Editing a minibinder against a phage single-stranded DNA binding protein

The target is an ssDNA binding protein from an unclassified Caudoviricetes phage.

Target sequence: MAMPTISGSNATVFGGKDQELKYDVGQYGAYVLFNLGMQKAKKDQYGEWETTAKTTIKAAAYGELAEFIKDNIQHLDKVDFTAEMTGVDLWEGKDGTQANIQVKILTIGAPFRKKEDSGY

Starting minibinder: SLSLKERGEFAFDFIFGGSISDKQKDSLLKELKKVKSEKDLKVFVEALAKKFNLSDDQMPFLYVVLGDPQ

Predicted complex (target, then binder):
């Protein structure tokens, strides 16, 4: 059974509390860990933007892709990506059910557009 | 390179997020400290997967992030 594929456009890269992507190289190769934030918005009746959906996922990349990400992508960058889901864990938090969505990055790069602020 | 403790913290935060308590996380880090070889790592990862019902697709992540136990 193939795992689900997720794609996103204009997602924001987050490096956690120290604002750094977590990169290292061990006996099984290089890896990099980071978060991807995505949101949708629409205008309300007064013309103001209101966030209608927001998702943060945990991303891992490996090997040469991890090296590319380490060298070229930083906290708060915007990216387009495709990924394979590797895990989901649900837990009850203060504001209801929370999801810990985990993916393996397949492709990632800068979006082809010149907007500075389109979300995260 | 990062220490095994640091890599353990990253791995458990990734896999579990907020779904385990700080006590459970500390207990897992204590057990991770005992890993000194690739054989020990295999035993640790398999036990973790059984205890928390992790999927096969999460196993490569654990080996890659924890895979330099020195």
């Amino acid at each position: 059974m193939a795992m689900p594929t997720i794609s996103g456009s204009n997602a924001t890269v987050f490096g956690g509390k120290d604002q750094e992507l977590k990169y290292d190289v061990g006996q099984y190769g290089a890896y990099v860990l980071f978060n991807l934030g995505m949101q949708k918005a629409k205008k309300d009746q007064y013309g103001e933007w209101e966030t209608t959906a927001k998702t943060t996922i945990k991303a891992a990349a490996y090997g040469e892709l991890a090296e590319f990400i380490k060298d070229n992508i930083q906290h708060l960058d915007k990216v387009d990506f495709t990924a394979e889901m590797t895990g989901v864990d649900l837990w009850e938090g203060k504001d209801g059910t929370q999801a810990n969505i985990q993916v393996k990055i397949l492709t990632i790069g800068a979006p082809f557009r010149k907007k500075e602020d389109s979300g995260y | 390179s990062l220490s095994l403790k640091e890599r353990g913290e990253f791995a458990f935060d990734f896999i579990f997020g907020g779904s385990i308590s700080d006590k459970q996380k500390d207990s897992l880090l204590k057990e991770l400290k005992k890993v000194k070889s690739e054989k020990d790592l295999k035993v640790f990862v398999e036990a973790l997967a059984k205890k928390f019902n992790l999927s096969d697709d999460q196993m490569p992540f654990l080996y890659v992030v924890l895979g330099d136990p020195q």

Every structure and binding outcome here comes from prediction, and none has been measured.

The first variant makes two binder edits, F16M and F61M. F16 grazes target D89 and N100, while F61, in the fourth helix, rests against target L33 and A60. Predicted binding is greatly reduced, and no reliable complex emerges. Either lost ring could be responsible. The starting design remains the template, the best design so far and the base for new edits.

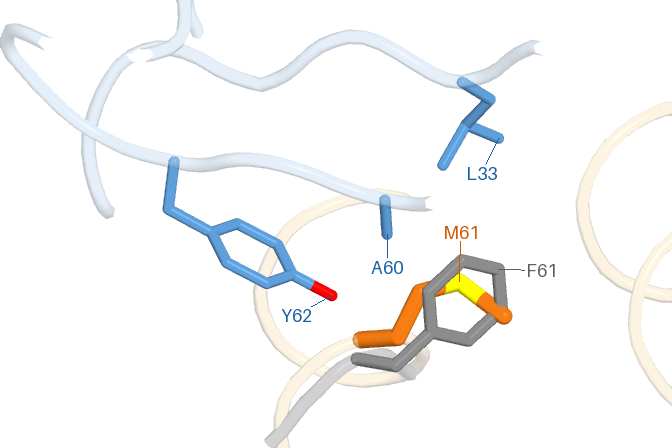
Binder edit F61M near target L33, A60 and Y62, with the old side chain gray, the new one orange and target residues blue. Throughout, dashed lines are the polar contacts of just the one model drawn; a bond that most other predictions lack is treated as absent in the text.

Next, F61M is paired with P69F, which replaces a loop proline with no consistent target contact. This combination is predicted to strengthen binding and becomes the template. M61 only brushes target L33 and Y62, but F69 lies against target Q27, and binder R7 and V65 gain packing on target D24 and L33. Methionine is evidently acceptable at 61 in this setting, which casts suspicion on F16M earlier, although F69 may be compensating.

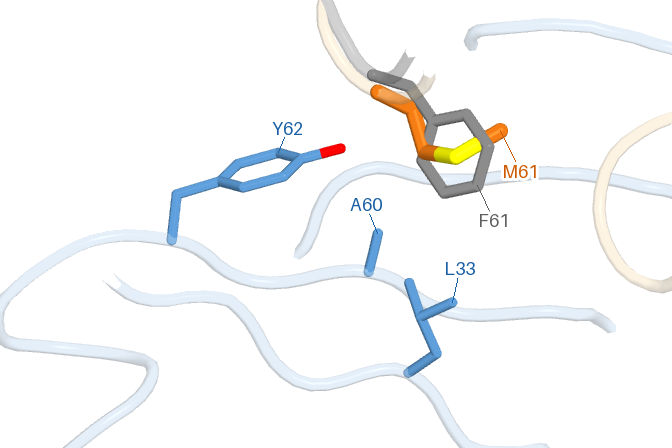
F61M beside target L33, A60 and Y62.

G18N and Y63I change residues that make only glancing contact with target W91 and Y28, respectively. Predicted binding is improved, and both edits join the template. N18 now packs against W91 and I63 against Y28. Aromatic rings offer broad surfaces for a side chain to cover, so either contact could explain the gain.

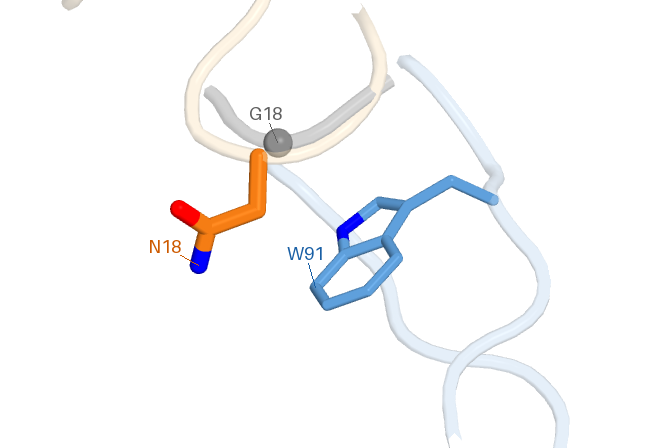
G18N beside target W91.

Then come L2M and N18K. L2 leans on target D24 and hydrogen-bonds to it through the backbone, and N18 sits on target W91. Predicted binding is essentially unchanged, so the template stays. M2 keeps the D24 contacts and adds target K22 and Y23, while K18 still covers W91. Both positions seem to allow some variety.

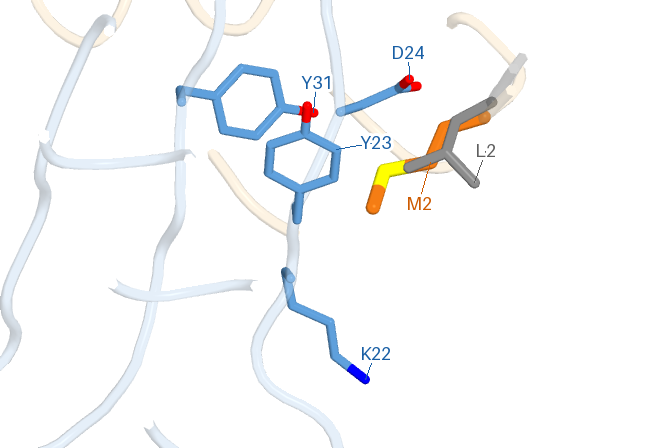
L2M among target K22, Y23, D24 and Y31.

M61F restores a ring where methionine skims target L33, A60 and Y62, and V64E replaces a valine nestled against target Y31 and Y62. The pair is predicted to destabilize the complex severely, leaving no dependable pose. Since the starting design accommodates F61, the likelier culprit is E64, which would press a charge against two aromatic rings.

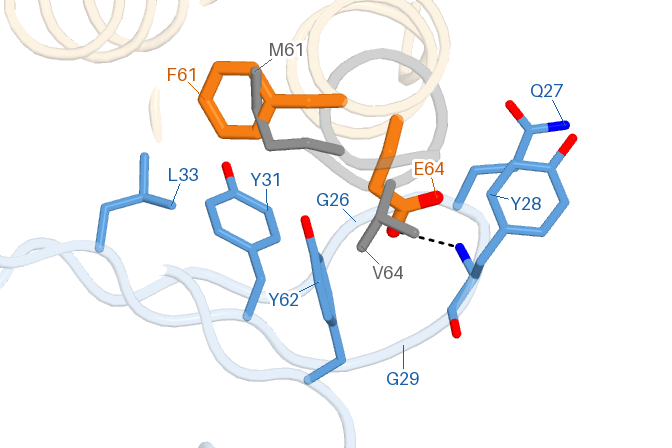
V64E and M61F near target Y28, Y31, L33 and Y62.

With N18F and Q58R, the edits fall on the binder's contact with target W91 and on a glutamine that packs against target G87 and hydrogen-bonds to target Q102. The variant is expected to reduce affinity sharply. F18 still meets W91, and R58 keeps G87 while trading the Q102 bond for a salt bridge to target D89. However, binder S19 loses its hydrogen bond to D89, and binder S55 loses its bond to the backbone of target T86. The new salt bridge may come at the expense of a better polar network.

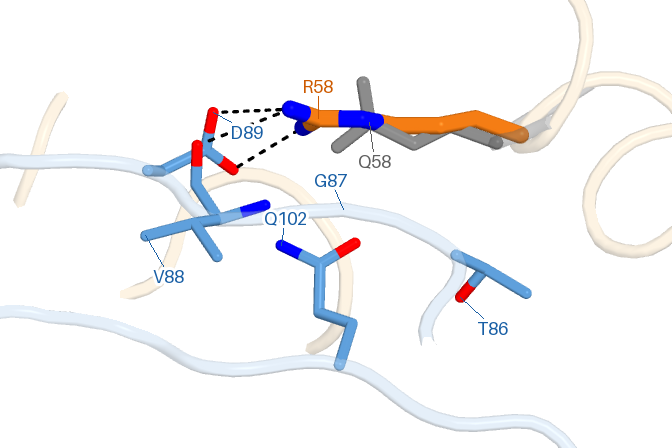
Q58R near target T86, G87, D89 and Q102.

M61L and F69M alter the light contact with target L33, A60 and Y62 and the ring lying on target Q27. Together they are predicted to weaken binding. L61 touches the same residues just as lightly, and M69 replaces packing on Q27 with a backbone hydrogen bond. Binder F14 and I15 also lose their backbone bonds to target N100, though F14 gains one to target K58. That suggests a small, unfavorable shift in how the first helix sits.

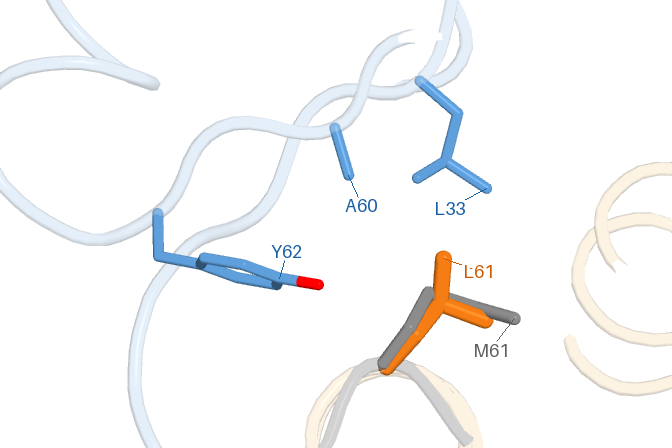
M61L beside target L33, A60 and Y62.

L2H and R7M both replace partners of target D24. L2 packs and hydrogen-bonds there, while R7 packs against it, forms a salt bridge with it and bonds to the backbone of target V25. Predicted binding drops steeply, with no trustworthy pose. Methionine cannot reproduce arginine's polar contacts, and histidine may be too polar for position 2.

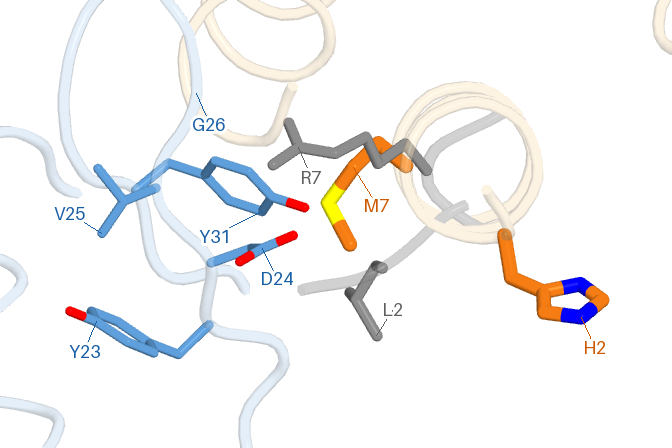
R7M and L2H near target Y23, D24 and V25, with the variant laid onto the template's pose.

D13L replaces an aspartate that forms a salt bridge with target K58, and E38R a glutamate that rests on target Y28. These edits are predicted to be very harmful, and the binder finds no convincing placement. Leaving K58 without its partner is a plausible cause, as is the charge reversal at 38.

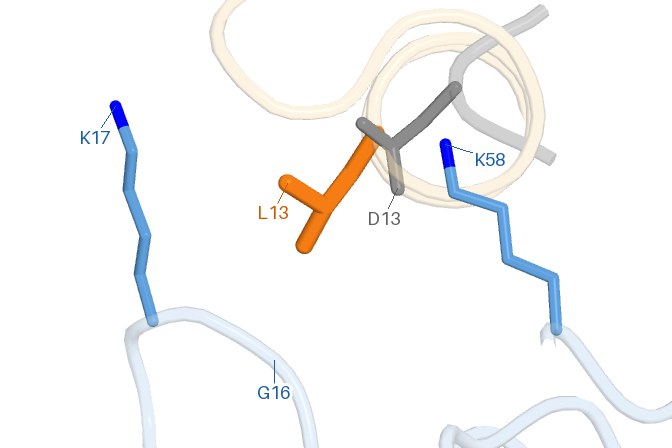
D13L near target G16, K17 and K58.

Another variant combines F14Y and S19D. F14 is tucked against target L33, K58, A59, A60 and Q102, with a backbone bond to target N100. S19 hydrogen-bonds to target D89 and touches target W91. The changes are predicted to weaken binding greatly, and the pose becomes uncertain. F14's snug site may have no room for a hydroxyl, and D19 would put one negative charge beside another.

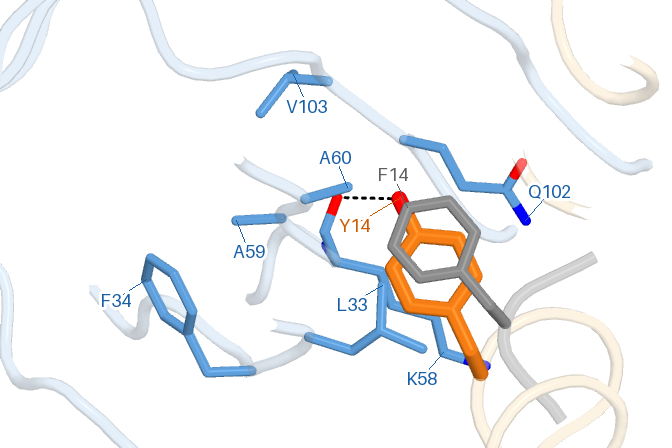
F14Y among target L33, K58, A59, A60 and Q102.

F14E edits that same enclosed ring, while E38D shortens the side chain on target Y28. Predicted binding is far weaker, with no credible complex. Glutamate at 14 would give up broad aromatic packing and place a charge near target L33 and A60, probably the greater cost, though the shorter D38 may contribute.

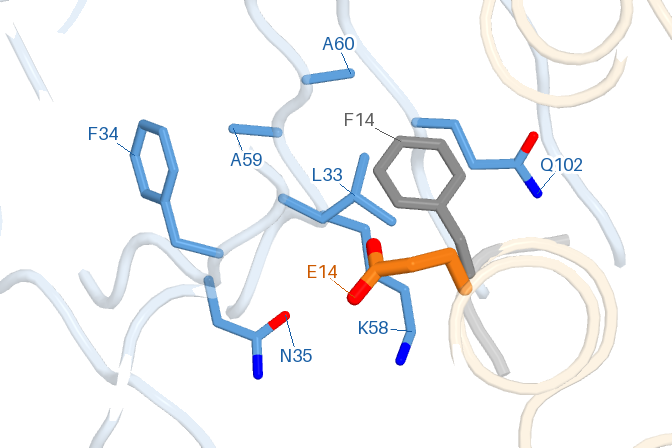
F14E near target L33, K58, A59 and A60, with the variant overlaid on the template's pose.

L2N and S19E change the leucine on target D24 and the serine at target D89 and W91. The model predicts a large loss of affinity and cannot settle on a pose. As with D19, repulsion from D89 is a reasonable guess, but asparagine also removes hydrophobic surface at position 2.

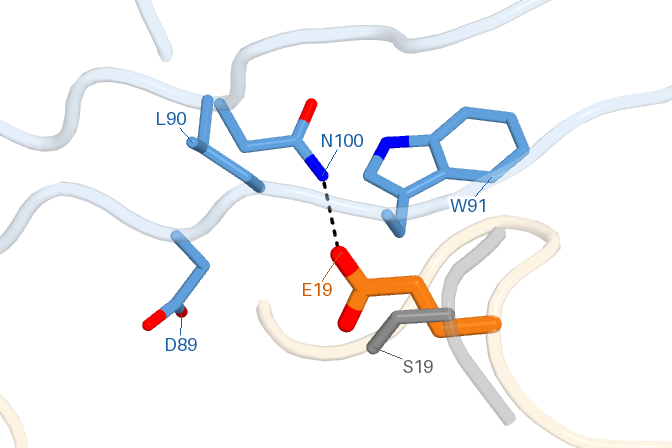
S19E near target D89, W91 and N100.

I15L and F16V sit side by side in the first helix. I15 makes backbone hydrogen bonds to target N100 and Q102, and F16 has only slight contact with target D89 and N100. The result is predicted to be strongly destabilizing, with no clear docking position. Direct contacts explain little, since leucine offers the same backbone groups. These side chains may instead hold the helix in shape, which would also fit the F16M result.

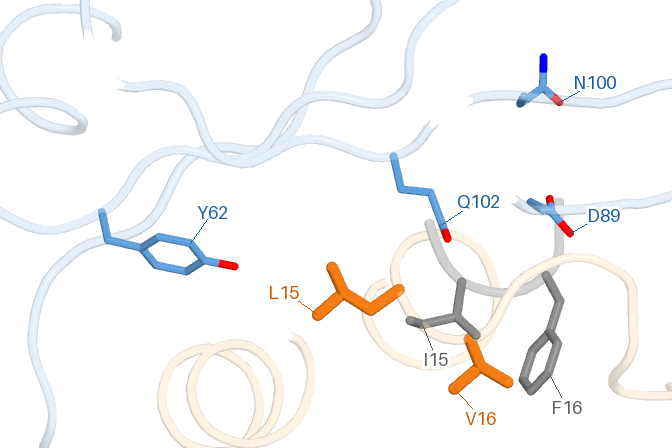
I15L and F16V near target D89, N100 and Q102.

R7N replaces the arginine engaging target D24 and V25, and F10K the ring lying against target K22. Predicted binding is heavily reduced, and no pose is reliable. Asparagine is probably too short to stand in for arginine, while K10 would face another positive charge.

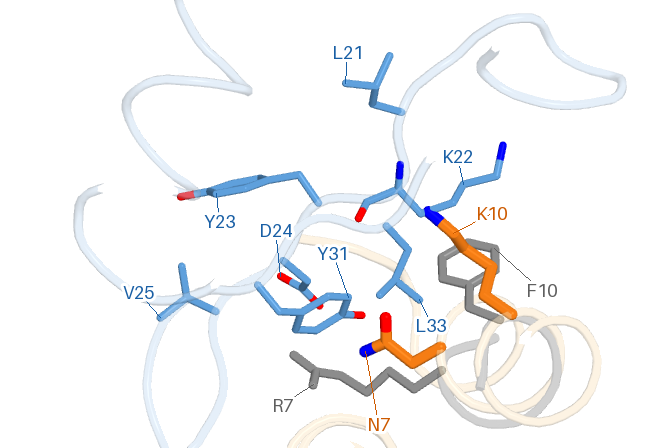
F10K and R7N near target K22, D24 and V25, with the variant placed on the template's pose.

L2F and D68Q both concern target D24, which L2 touches and which lies close to the like charge of binder D68. The variant is expected to enhance affinity and becomes the template. F2 retains the D24 contacts and adds packing on target K22, while Q68 lightly meets target V25, G26 and Q27. Because M2 also reached K22 without a net gain, relief of charge repulsion is an appealing explanation, though neither edit is tested alone.

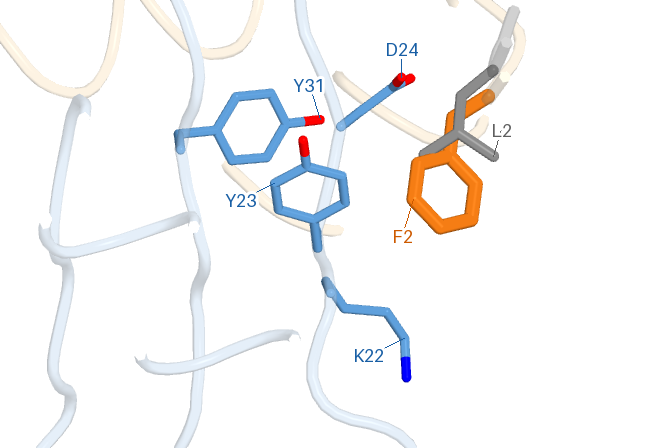
L2F among target K22, Y23, D24 and Y31.

E38F and V64F replace the glutamate that now both packs on and hydrogen-bonds to target Y28, and the valine against target Y31 and Y62. They are predicted to be highly harmful. F38 keeps the packing but loses the hydrogen bond. F64 contacts target Y28, G29 and Y62 but no longer Y31, suggesting that the ring is too bulky for valine's spot.

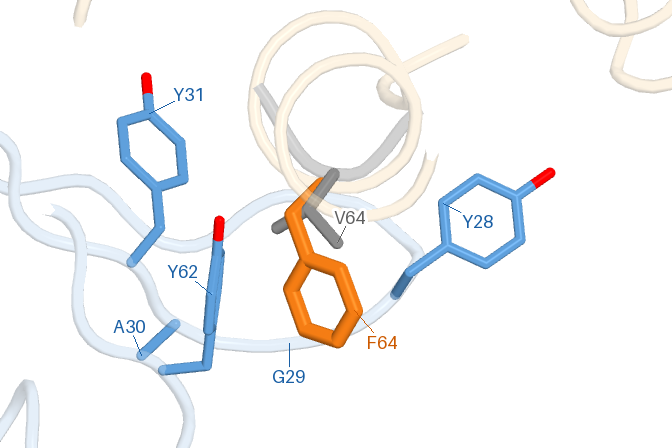
V64F near target Y28, G29, Y31 and Y62.

G17L adds a side chain where glycine passes close to target K58 and N100, and I63R replaces the isoleucine on target Y28. Predicted binding is much reduced, with no well-defined complex. Leucine may crowd the interface or strain the binder's loop, and arginine may be a poor substitute for compact hydrophobic packing.

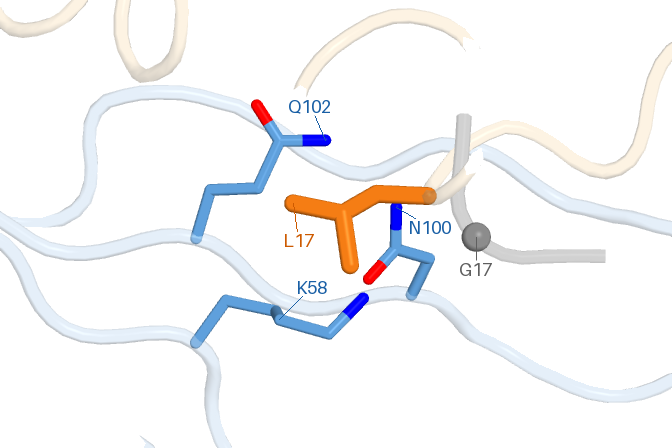
G17L near target K58, N100 and Q102, with the variant set onto the template's pose.

R7V and Q58T shorten two side chains. In this template R7 only grazes target Y31, while Q58 still contacts target G87 and bonds to target Q102. The pair is expected to reduce affinity drastically, and the pose is again unreliable. Threonine probably cannot reach Q102, and both new residues are beta-branched, which helices tend to disfavor.

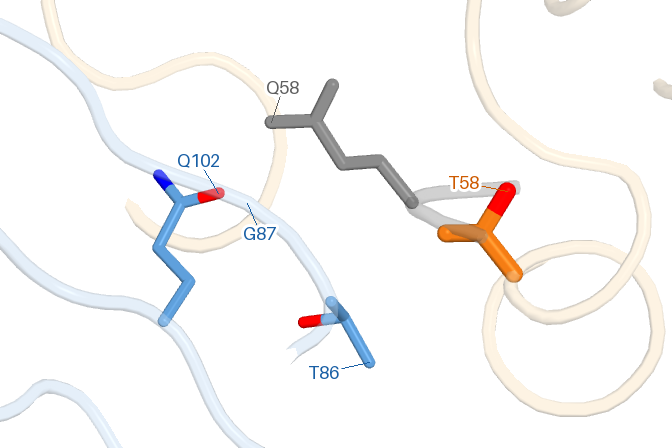
Q58T near target T86, G87 and Q102.

The best design carries L2F, G18N, F61M, Y63I, D68Q and P69F. It has a confidently modelled interface and is predicted to bind far more strongly than the starting design.

Final sequence: SFSLKERGEFAFDFIFGNSISDKQKDSLLKELKKVKSEKDLKVFVEALAKKFNLSDDQMPMLIVVLGQFQ

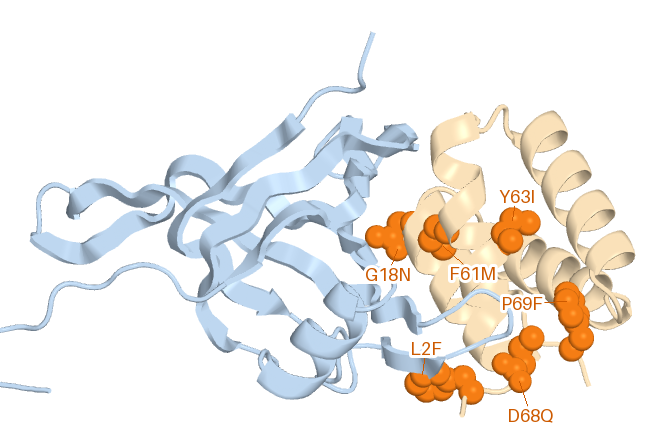
The whole final complex, with the target pale blue, the binder pale orange and side chains that differ from the start as orange spheres.

Because the edits come in pairs, the lessons for individual positions are inferences. The predictions favor a phenylalanine at binder position 14, seated against target L33 and K58 through A60, with the backbone of 14 and 15 bonding to target N100 and Q102. Around this anchor they favor keeping I15, F16 and G17, along with specific polar partners: D13 for target K58, S19 for target D89, Q58 for target Q102 and E38 for target Y28.

The target's tyrosines appear to suit compact hydrophobic residues, with binder I63 on Y28 and binder V64 and V65 on Y31. Rings at binder positions 2 and 10 cover target K22, and one at 69 covers target Q27. Position 18 accepts asparagine or lysine against target W91, and the best design has methionine at 61 and retains R7.

The predictions argue against acidic residues at binder 19 or 68, near target D89 and D24, and against a positive charge facing target K22. They also disfavor charge or extra bulk at binder 14 and 64, polar residues at 2, and trading established hydrogen bonds for a new salt bridge or a larger ring.